The target is a bacterial four helix bundle protein.

Target sequence: MKTFRTFRLASKFYKLCRALPLKGTMRDQLLRAASSIALNLAEGRGKSSLKDQRRFFHIALGSLRECQAIFILEELEESPAYKVLDSLGAHLYRLIQNMQ

Starting nanobody, numbered sequentially along the chain: QVQLVESGGGLVQSGDSLRLSCTASGRIISSSDLGWYRQAPGKRRELVADIIIYDVIYYADSVKGRFTISRDNTKDTVYLQMNSLKPEDTAVYYCNAYRVGTNADYWGKGTQVTVSS

Predicted starting complex, target first:
């Protein structure tokens, strides 16, 4: 896990999300989606088959898109967390492309 | 075309220090993930250290506390300070830059580091 750059970025993103001034249902939804990125990266990394790895990485991508939508809805696109999310998306996309 | 050029390798004795430099021909260092990899004869290339964008830093367990990665955006250069060198650090060291926005991946040609006992 220490050498897995995409996971390290997902971890940083989650920590930044915890510090955001969000409340209530939207905060809960963001933290669930943010943790889902990291957890699905970890589970996919542990699979022996490329098909299983790709499936979990695509689930992570779906959660990443959910986070992006929440940031747009909450007008948080200028936050440091959003910049990390953008970089995380680029790394996840590269990870998936390298498996095709 | 962006090129990465490593320098600072050489032959040293156990316990010595070396500083590797990697200079980019374009202004890419501030917007890139930067890393140092190494490959010893007969072994797979391994990640030694990296700085992922927004200062997320990693070191391989074998080099923690001895090696330091850093960058200087004004000189378009990334460094690897290698202290307390051991014979097992002997390898070709490669610089890597990945530009997140362009999905572009660049590698240097490598610089030899040899540590004698």
């Amino acid at each position: 896990m220490k050498t897995f750059r995409t996971f390290r970025l997902a971890s940083k993103f989650y920590k930044l999300c915890r510090a955001l001034p969000l409340k209530g249902t939207m905060r809960d939804q963001l933290l669930r989606a943010a943790s889902s990125i990291a957890l699905n990266l970890a589970e996919g990394r542990g699979k022996s088959s490329l098909k299983d790895q790709r499936r979990f990485f695509h689930i992570a991508l779906g959660s990443l898109r959910e986070c992006q939508a929440i940031f747009i809805l909450e007008e948080l696109e200028e936050s440091p967390a959003y910049k990390v999310l953008d970089s995380l998306g680029a790394h996840l996309y590269r990870l998936i492309q390298n498996m095709q | 075309q962006v090129q990465l050029v490593e320098s600072g390798g050489g032959l040293v004795q156990s316990g010595d220090s070396l500083r590797l430099s990697c200079t980019a021909s374009g202004r890419i260092i501030s917007s890139s993930d930067l890393g140092w990899y190494r490959q010893a004869p007969g072994k797979r290339r391994e990640l030694v250290a990296d700085i992922i964008i927004y200062d997320v830093i990693y070191y391989a367990d074998s080099v923690k506390g001895r090696f330091t990665i850093s960058r200087d955006n004004t000189k378009d250069t990334v460094y690897l300070q290698m202290n307390s060198l051991k014979p097992e650090d002997t390898a070709v060291y490669y610089c890597n830059a990945y530009r997140v926005g362009t999905n572009a991946d660049y590698w240097g040609k490598g610089t030899q580091v040899t540590v004698s006992s």

The structures and outcomes here all come from computation, and none from experiment.

## Round 1

We change the binder's D to Q at position 33, Y to N at 54 and Y to S at 98. The variant underperforms the starting design, our reference, in silico. D33 in CDR1 had hydrogen-bonded to target H91, Y54 in CDR2 had rested against target K83 and V84, and Y98 in CDR3 had grazed target R94. With a charge and two rings gone, no reliable binding arrangement emerges.

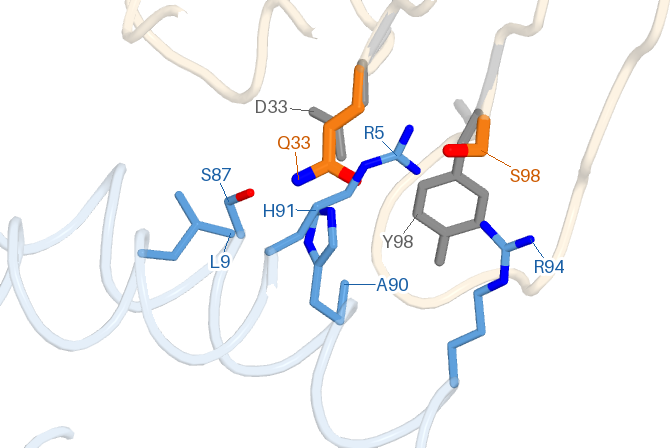
Positions 33 (D to Q) and 98 (Y to S), overlaid on the earlier pose near target H91 and R94, with old side chains gray, new ones orange and the target blue. Only one of the repeated predictions is pictured each time, with dashes for its possible hydrogen bonds; a bond that most other predictions lack is treated as absent in the text.

## Round 2

Next come V to L at position 56, Y to M at 58 and N to V at 96. Together they are predicted to be deleterious. The binder's V56 had leaned on target K12, Y58 on target K2, T3 and R8, and N96 had just reached target R5. The variant cannot be placed confidently, so the responsible mutation stays unknown.

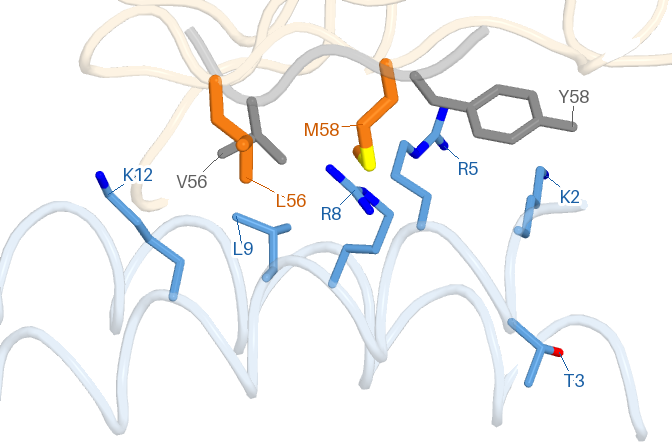
Positions 56 (V to L) and 58 (Y to M), with target K2, T3, R8 and K12.

## Round 3

Within CDR2, we take D to P at position 50, Y to K at 54 and V to P at 56. This combination underperforms in silico, and its placement is uncertain. Binder D50 loses the charge that paired with target R5 and R8, while K54 puts a positive charge where tyrosine lay beside target K83. The prolines may also distort the loop.

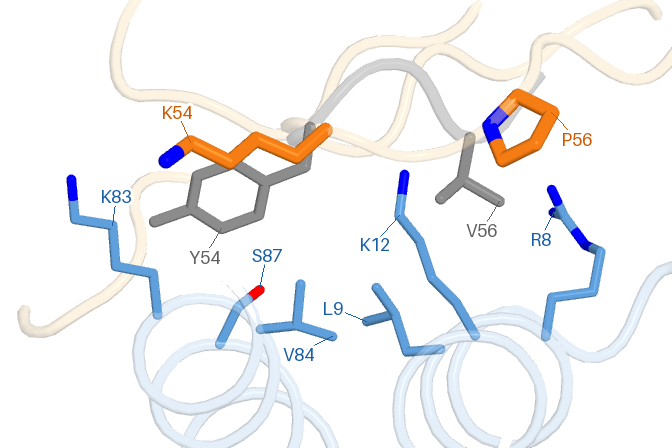
Positions 54 (Y to K) and 56 (V to P), overlaid on the earlier pose by target K12, K83 and V84.

## Round 4

We try I to Q at position 52, V to N at 100 and D to H at 105. The predicted effect is deleterious. Binder I52 had nestled against target R5 and L9, and V100 against target A90 and H91; D105 had no consistent partner. Polar amides may suit those snug contacts poorly, and the variant finds no dependable fit.

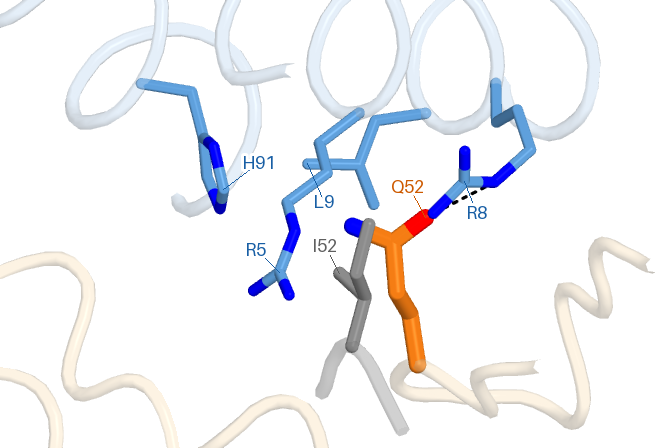
Position 52 (I to Q), with target R5, R8 and L9.

## Round 5

Now we make I to L at position 53, Y to F at 54 and V to P at 100. The set is predicted to be strongly beneficial and becomes the reference.

Binder F54, lacking tyrosine's hydroxyl, keeps target K83 and V84 and adds packing against K12 and S87, though the backbone hydrogen bond to K12 is absent here. In CDR3, P100 keeps target A90 and H91 and gains a backbone hydrogen bond to R94. Binder L53 only brushes the surface. A better-seated ring and a stiffer CDR3 are plausible explanations, but we cannot separate them.

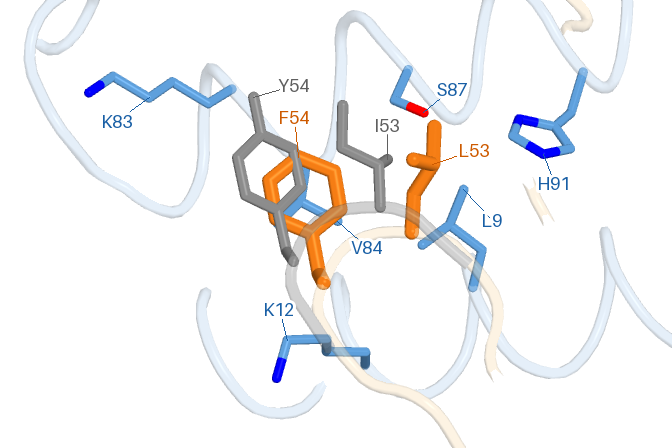
Positions 53 (I to L) and 54 (Y to F), with target K12, K83, V84 and S87.

## Round 6

From there, we change L to Y at position 34, I to L at 52 and Y to T at 58. The result underperforms badly in silico, with no trustworthy docking. Binder I52 had been lying against target R5 and R8, while the other two made only glancing contact. Leucine's different branching could matter, as could the added bulk at 34.

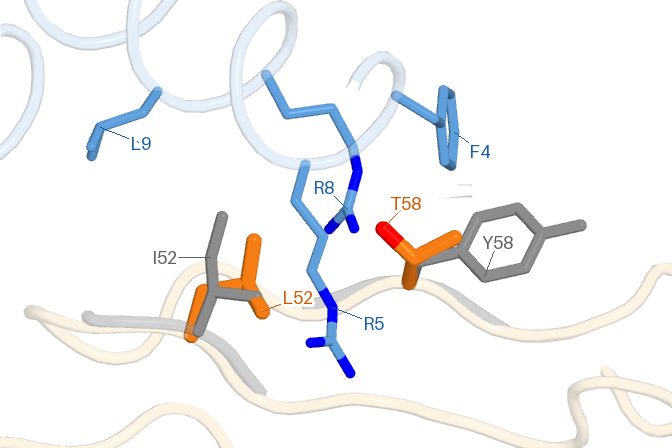
Positions 52 (I to L) and 58 (Y to T), overlaid on the earlier pose near target R5 and R8.

## Round 7

Two CDR2 mutations follow, F to L at position 54 and I to R at 57. They are predicted to be strongly deleterious. The binder gives up the ring spanning target K12, K83, V84 and S87, and gains a positive charge near target R8. Either might explain why it no longer settles into a clear position.

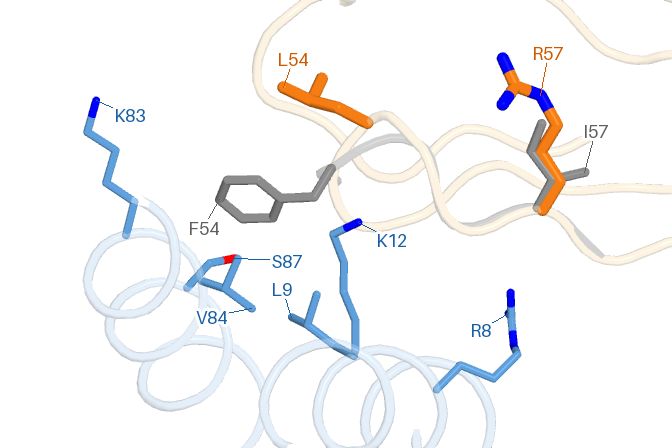
Positions 54 (F to L) and 57 (I to R), overlaid on the earlier pose with target R8, K12, K83 and V84.

## Round 8

Take V to E at position 56 and Y to W at 98. In silico, the pair underperforms. Binder E56 trades packing against target R8 and K12 for a backbone hydrogen bond and a salt bridge, respectively, and W98 reaches target H91 and R94. However, binder P100 and G101 lose their backbone hydrogen bonds to target R94, and binder N103 loses its packing there. Those losses may outweigh the gains.

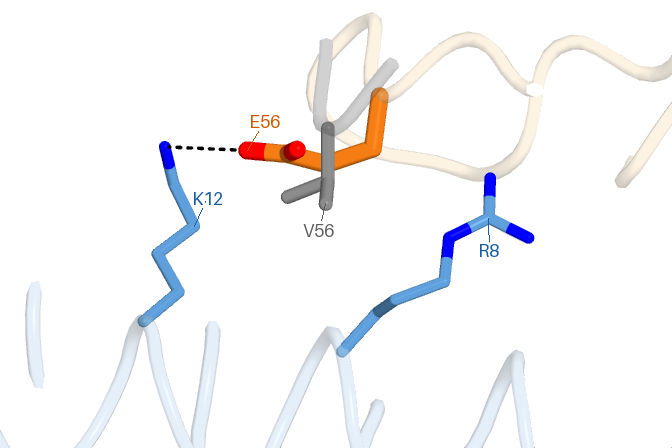
Position 56 (V to E), with target R8 and K12.

## Round 9

We combine V to F at position 56, Y to F at 98 and N to G at 103. The prediction is sharply deleterious, and the binding geometry is unresolved. A large ring may crowd the spot where binder V56 met target R8 and K12, while glycine removes the CDR3 side chain that lay against target R94.

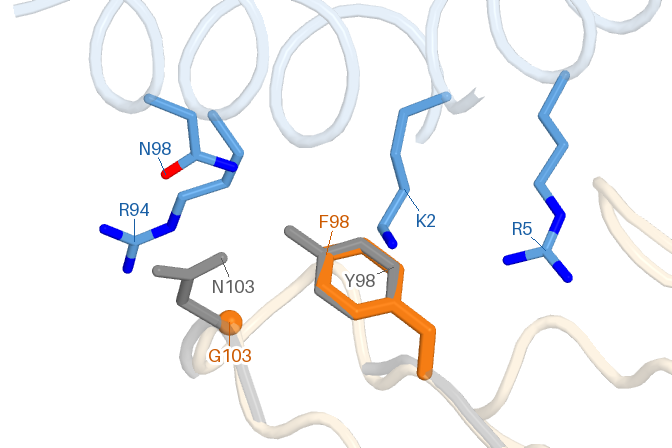
Positions 98 (Y to F) and 103 (N to G), overlaid on the earlier pose near target R94 and N98.

## Round 10

Here we have S to A at position 32 and G to T at 101. This variant outperforms in silico and takes over as the reference. Neither binder residue at 32 contacts the target steadily, and T101 retains glycine's backbone hydrogen bond to target R94. Binder I52 regains contact with target L9. The contacts explain little, though threonine may restrain CDR3.

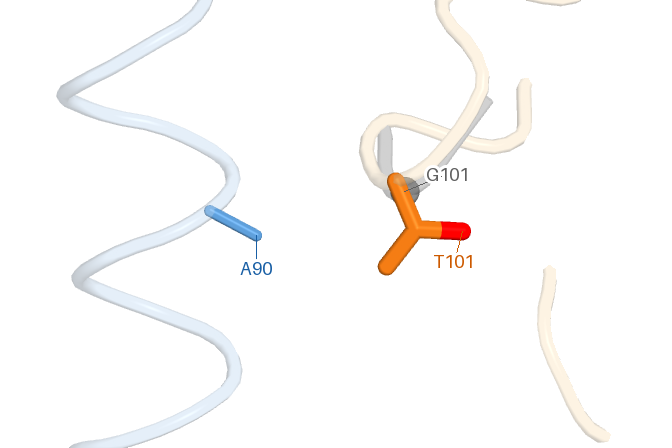
Position 101 (G to T), with target A90.

## Round 11

We move to V to D at position 56, Y to K at 98 and N to S at 103. These are predicted to be highly deleterious, leaving no credible placement. Aspartate could complement target K12, but it replaces the valine that sat against it. Meanwhile, binder K98 brings like charge toward target R5 and R94, and S103 offers R94 less surface.

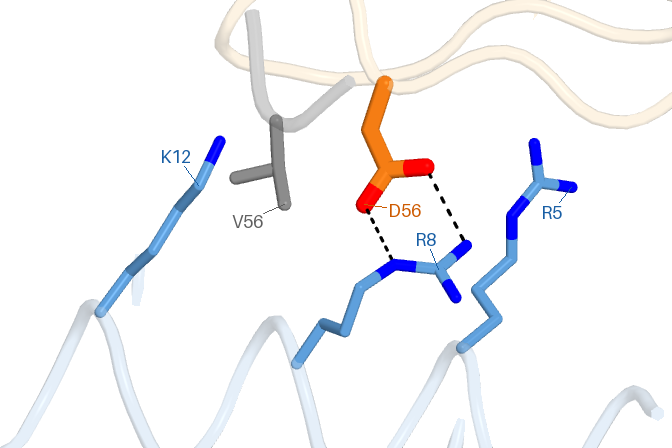
Position 56 (V to D), with target R5, R8 and K12.

## Round 12

The mutations are F to V at position 54 and Y to F at 58. This design underperforms in silico. Binder V54 has no lasting target contact, apparently being too short to reach the patch phenylalanine covered. Neighboring L53 picks up target V84 and S87, and binder F58 shifts from target K2 and T3 to R8, seemingly without compensating.

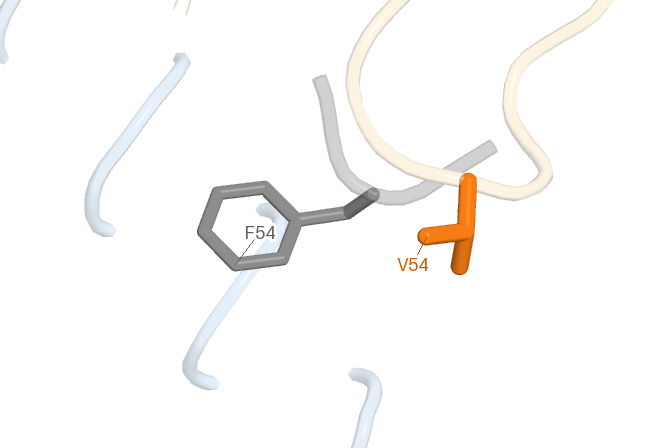
Position 54 (F to V), with the old binder overlaid on the new pose and no target residue close enough to draw.

## Round 13

We pair I to Q at position 52 with F to Y at 54. A strongly deleterious effect is predicted. Binder Q52 hydrogen-bonds to target R8 and the R5 backbone but gives up packing with R8 and L9. Binder Y54 adds a hydrogen bond to the target K83 backbone but stops packing against K12 and S87. Polar groups must shed water to form such bonds, so close nonpolar contact may be worth more here.

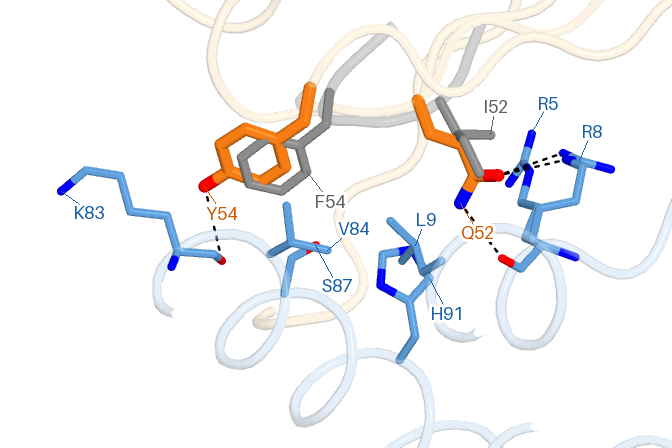
Positions 52 (I to Q) and 54 (F to Y), with target R5, R8, L9, K83 and S87.

## Round 14

Consider Y to W at position 58, Y to W at 98 and T to R at 101. The trio outperforms in silico, and we carry it forward as the reference.

Binder R101 keeps the backbone hydrogen bond to target R94 and adds a salt bridge to D86, an acid on this largely basic face. Binder W98 lies against target R94, which tyrosine only skimmed, while W58 leaves target K2 and T3 and merely grazes R8. The CDR3 contacts seem the likelier cause, although W98 also appeared in the underperforming round 8.

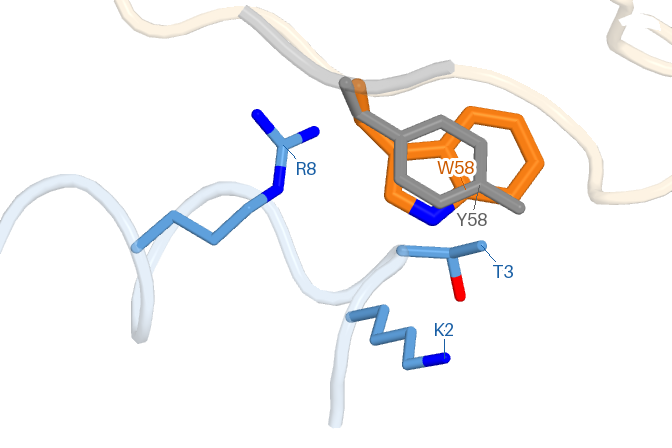
Position 58 (Y to W), with target K2, T3 and R8.

## Round 15

Then come F to V at position 54, I to V at 57 and W to I at 98. The variant underperforms heavily in silico. Binder V57 remains peripheral and I98 still meets target R94, but V54 again loses hold of the target. Binder D33 also drops its salt bridge to target R5, and P100 its hydrogen bond to R94. The repeated loss at 54 suggests that the ring matters.

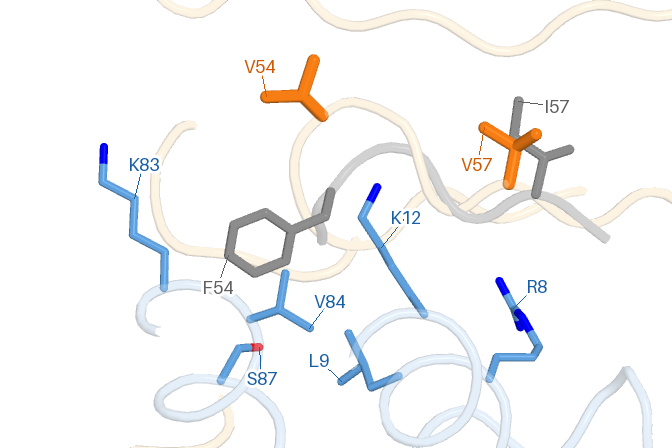
Positions 54 (F to V) and 57 (I to V), with target R8, K12, K83 and V84.

## Round 16

We substitute D to L at position 50, I to V at 52 and N to D at 103. The set is predicted to be severely deleterious, with no convincing complex. Binder L50 cannot make aspartate's salt bridges to target R5 and R8, a likely cost. The changes at 52 and 103 also alter side chains that rested on target R5 and R94, respectively.

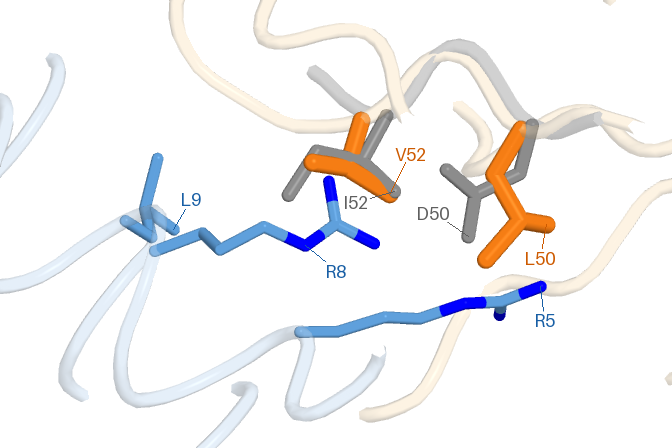
Positions 50 (D to L) and 52 (I to V), overlaid on the earlier pose by target R5, R8 and L9.

## Round 17

We change D to V at position 33 and P to D at 100. In silico, this greatly underperforms and cannot be positioned reliably. Valine cannot reproduce binder D33's salt bridge to target R5 or its hydrogen bond to H91. Aspartate at 100 puts a charge where proline fitted against target A90 and H91, and may loosen CDR3.

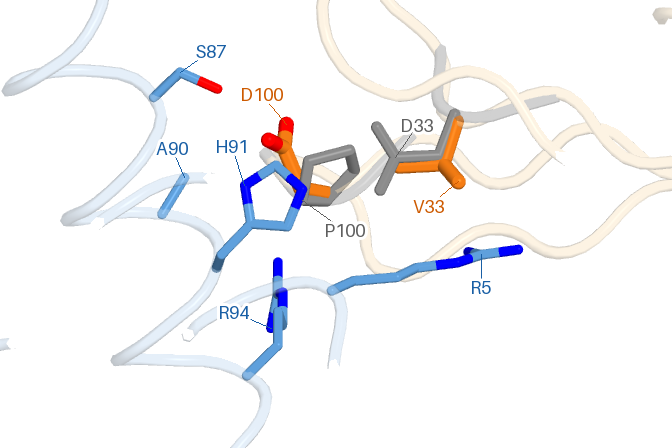
Positions 33 (D to V) and 100 (P to D), overlaid on the earlier pose with target R5, A90 and H91.

## What this target wants

The best design is the round 14 reference, which accumulates rounds 5, 10 and 14. It far outperforms the start in silico, with a confidently predicted interface.

Its sequence: QVQLVESGGGLVQSGDSLRLSCTASGRIISSADLGWYRQAPGKRRELVADIILFDVIWYADSVKGRFTISRDNTKDTVYLQMNSLKPEDTAVYYCNAWRPRTNADYWGKGTQVTVSS

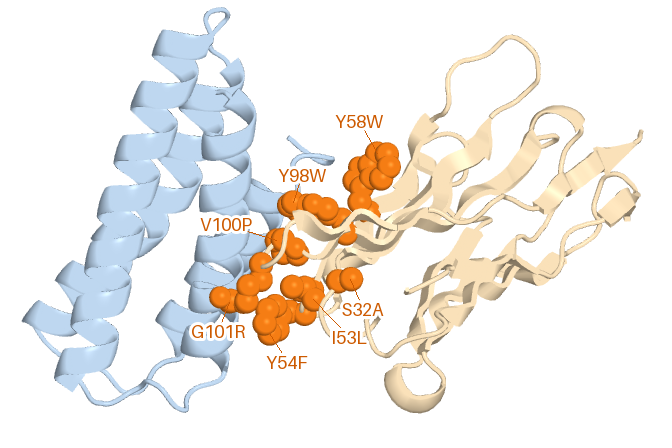
The final complex, with the target pale blue, the binder pale orange and side chains differing from the start as orange spheres.

The predictions favor acids at binder positions 33 and 50, facing target R5 and, for D50, R8. In CDR2, they favor nonpolar contact: isoleucine at 52 against target R5, phenylalanine at 54 across K12, K83, V84 and S87, and compact valine at 56 against R8 and K12.

In CDR3, they favor proline at 100 over target A90 and H91, and arginine at 101 reaching target D86. Both make backbone hydrogen bonds to target R94, which the binder's W98 and N103 also rest against.

Since mutations always came in groups, each preference is an inference. With that caution, the predictions argue against removing the two acids, shrinking the ring at 54, swapping packing at 52 or 56 for polar contacts, or disturbing the hold on target R94.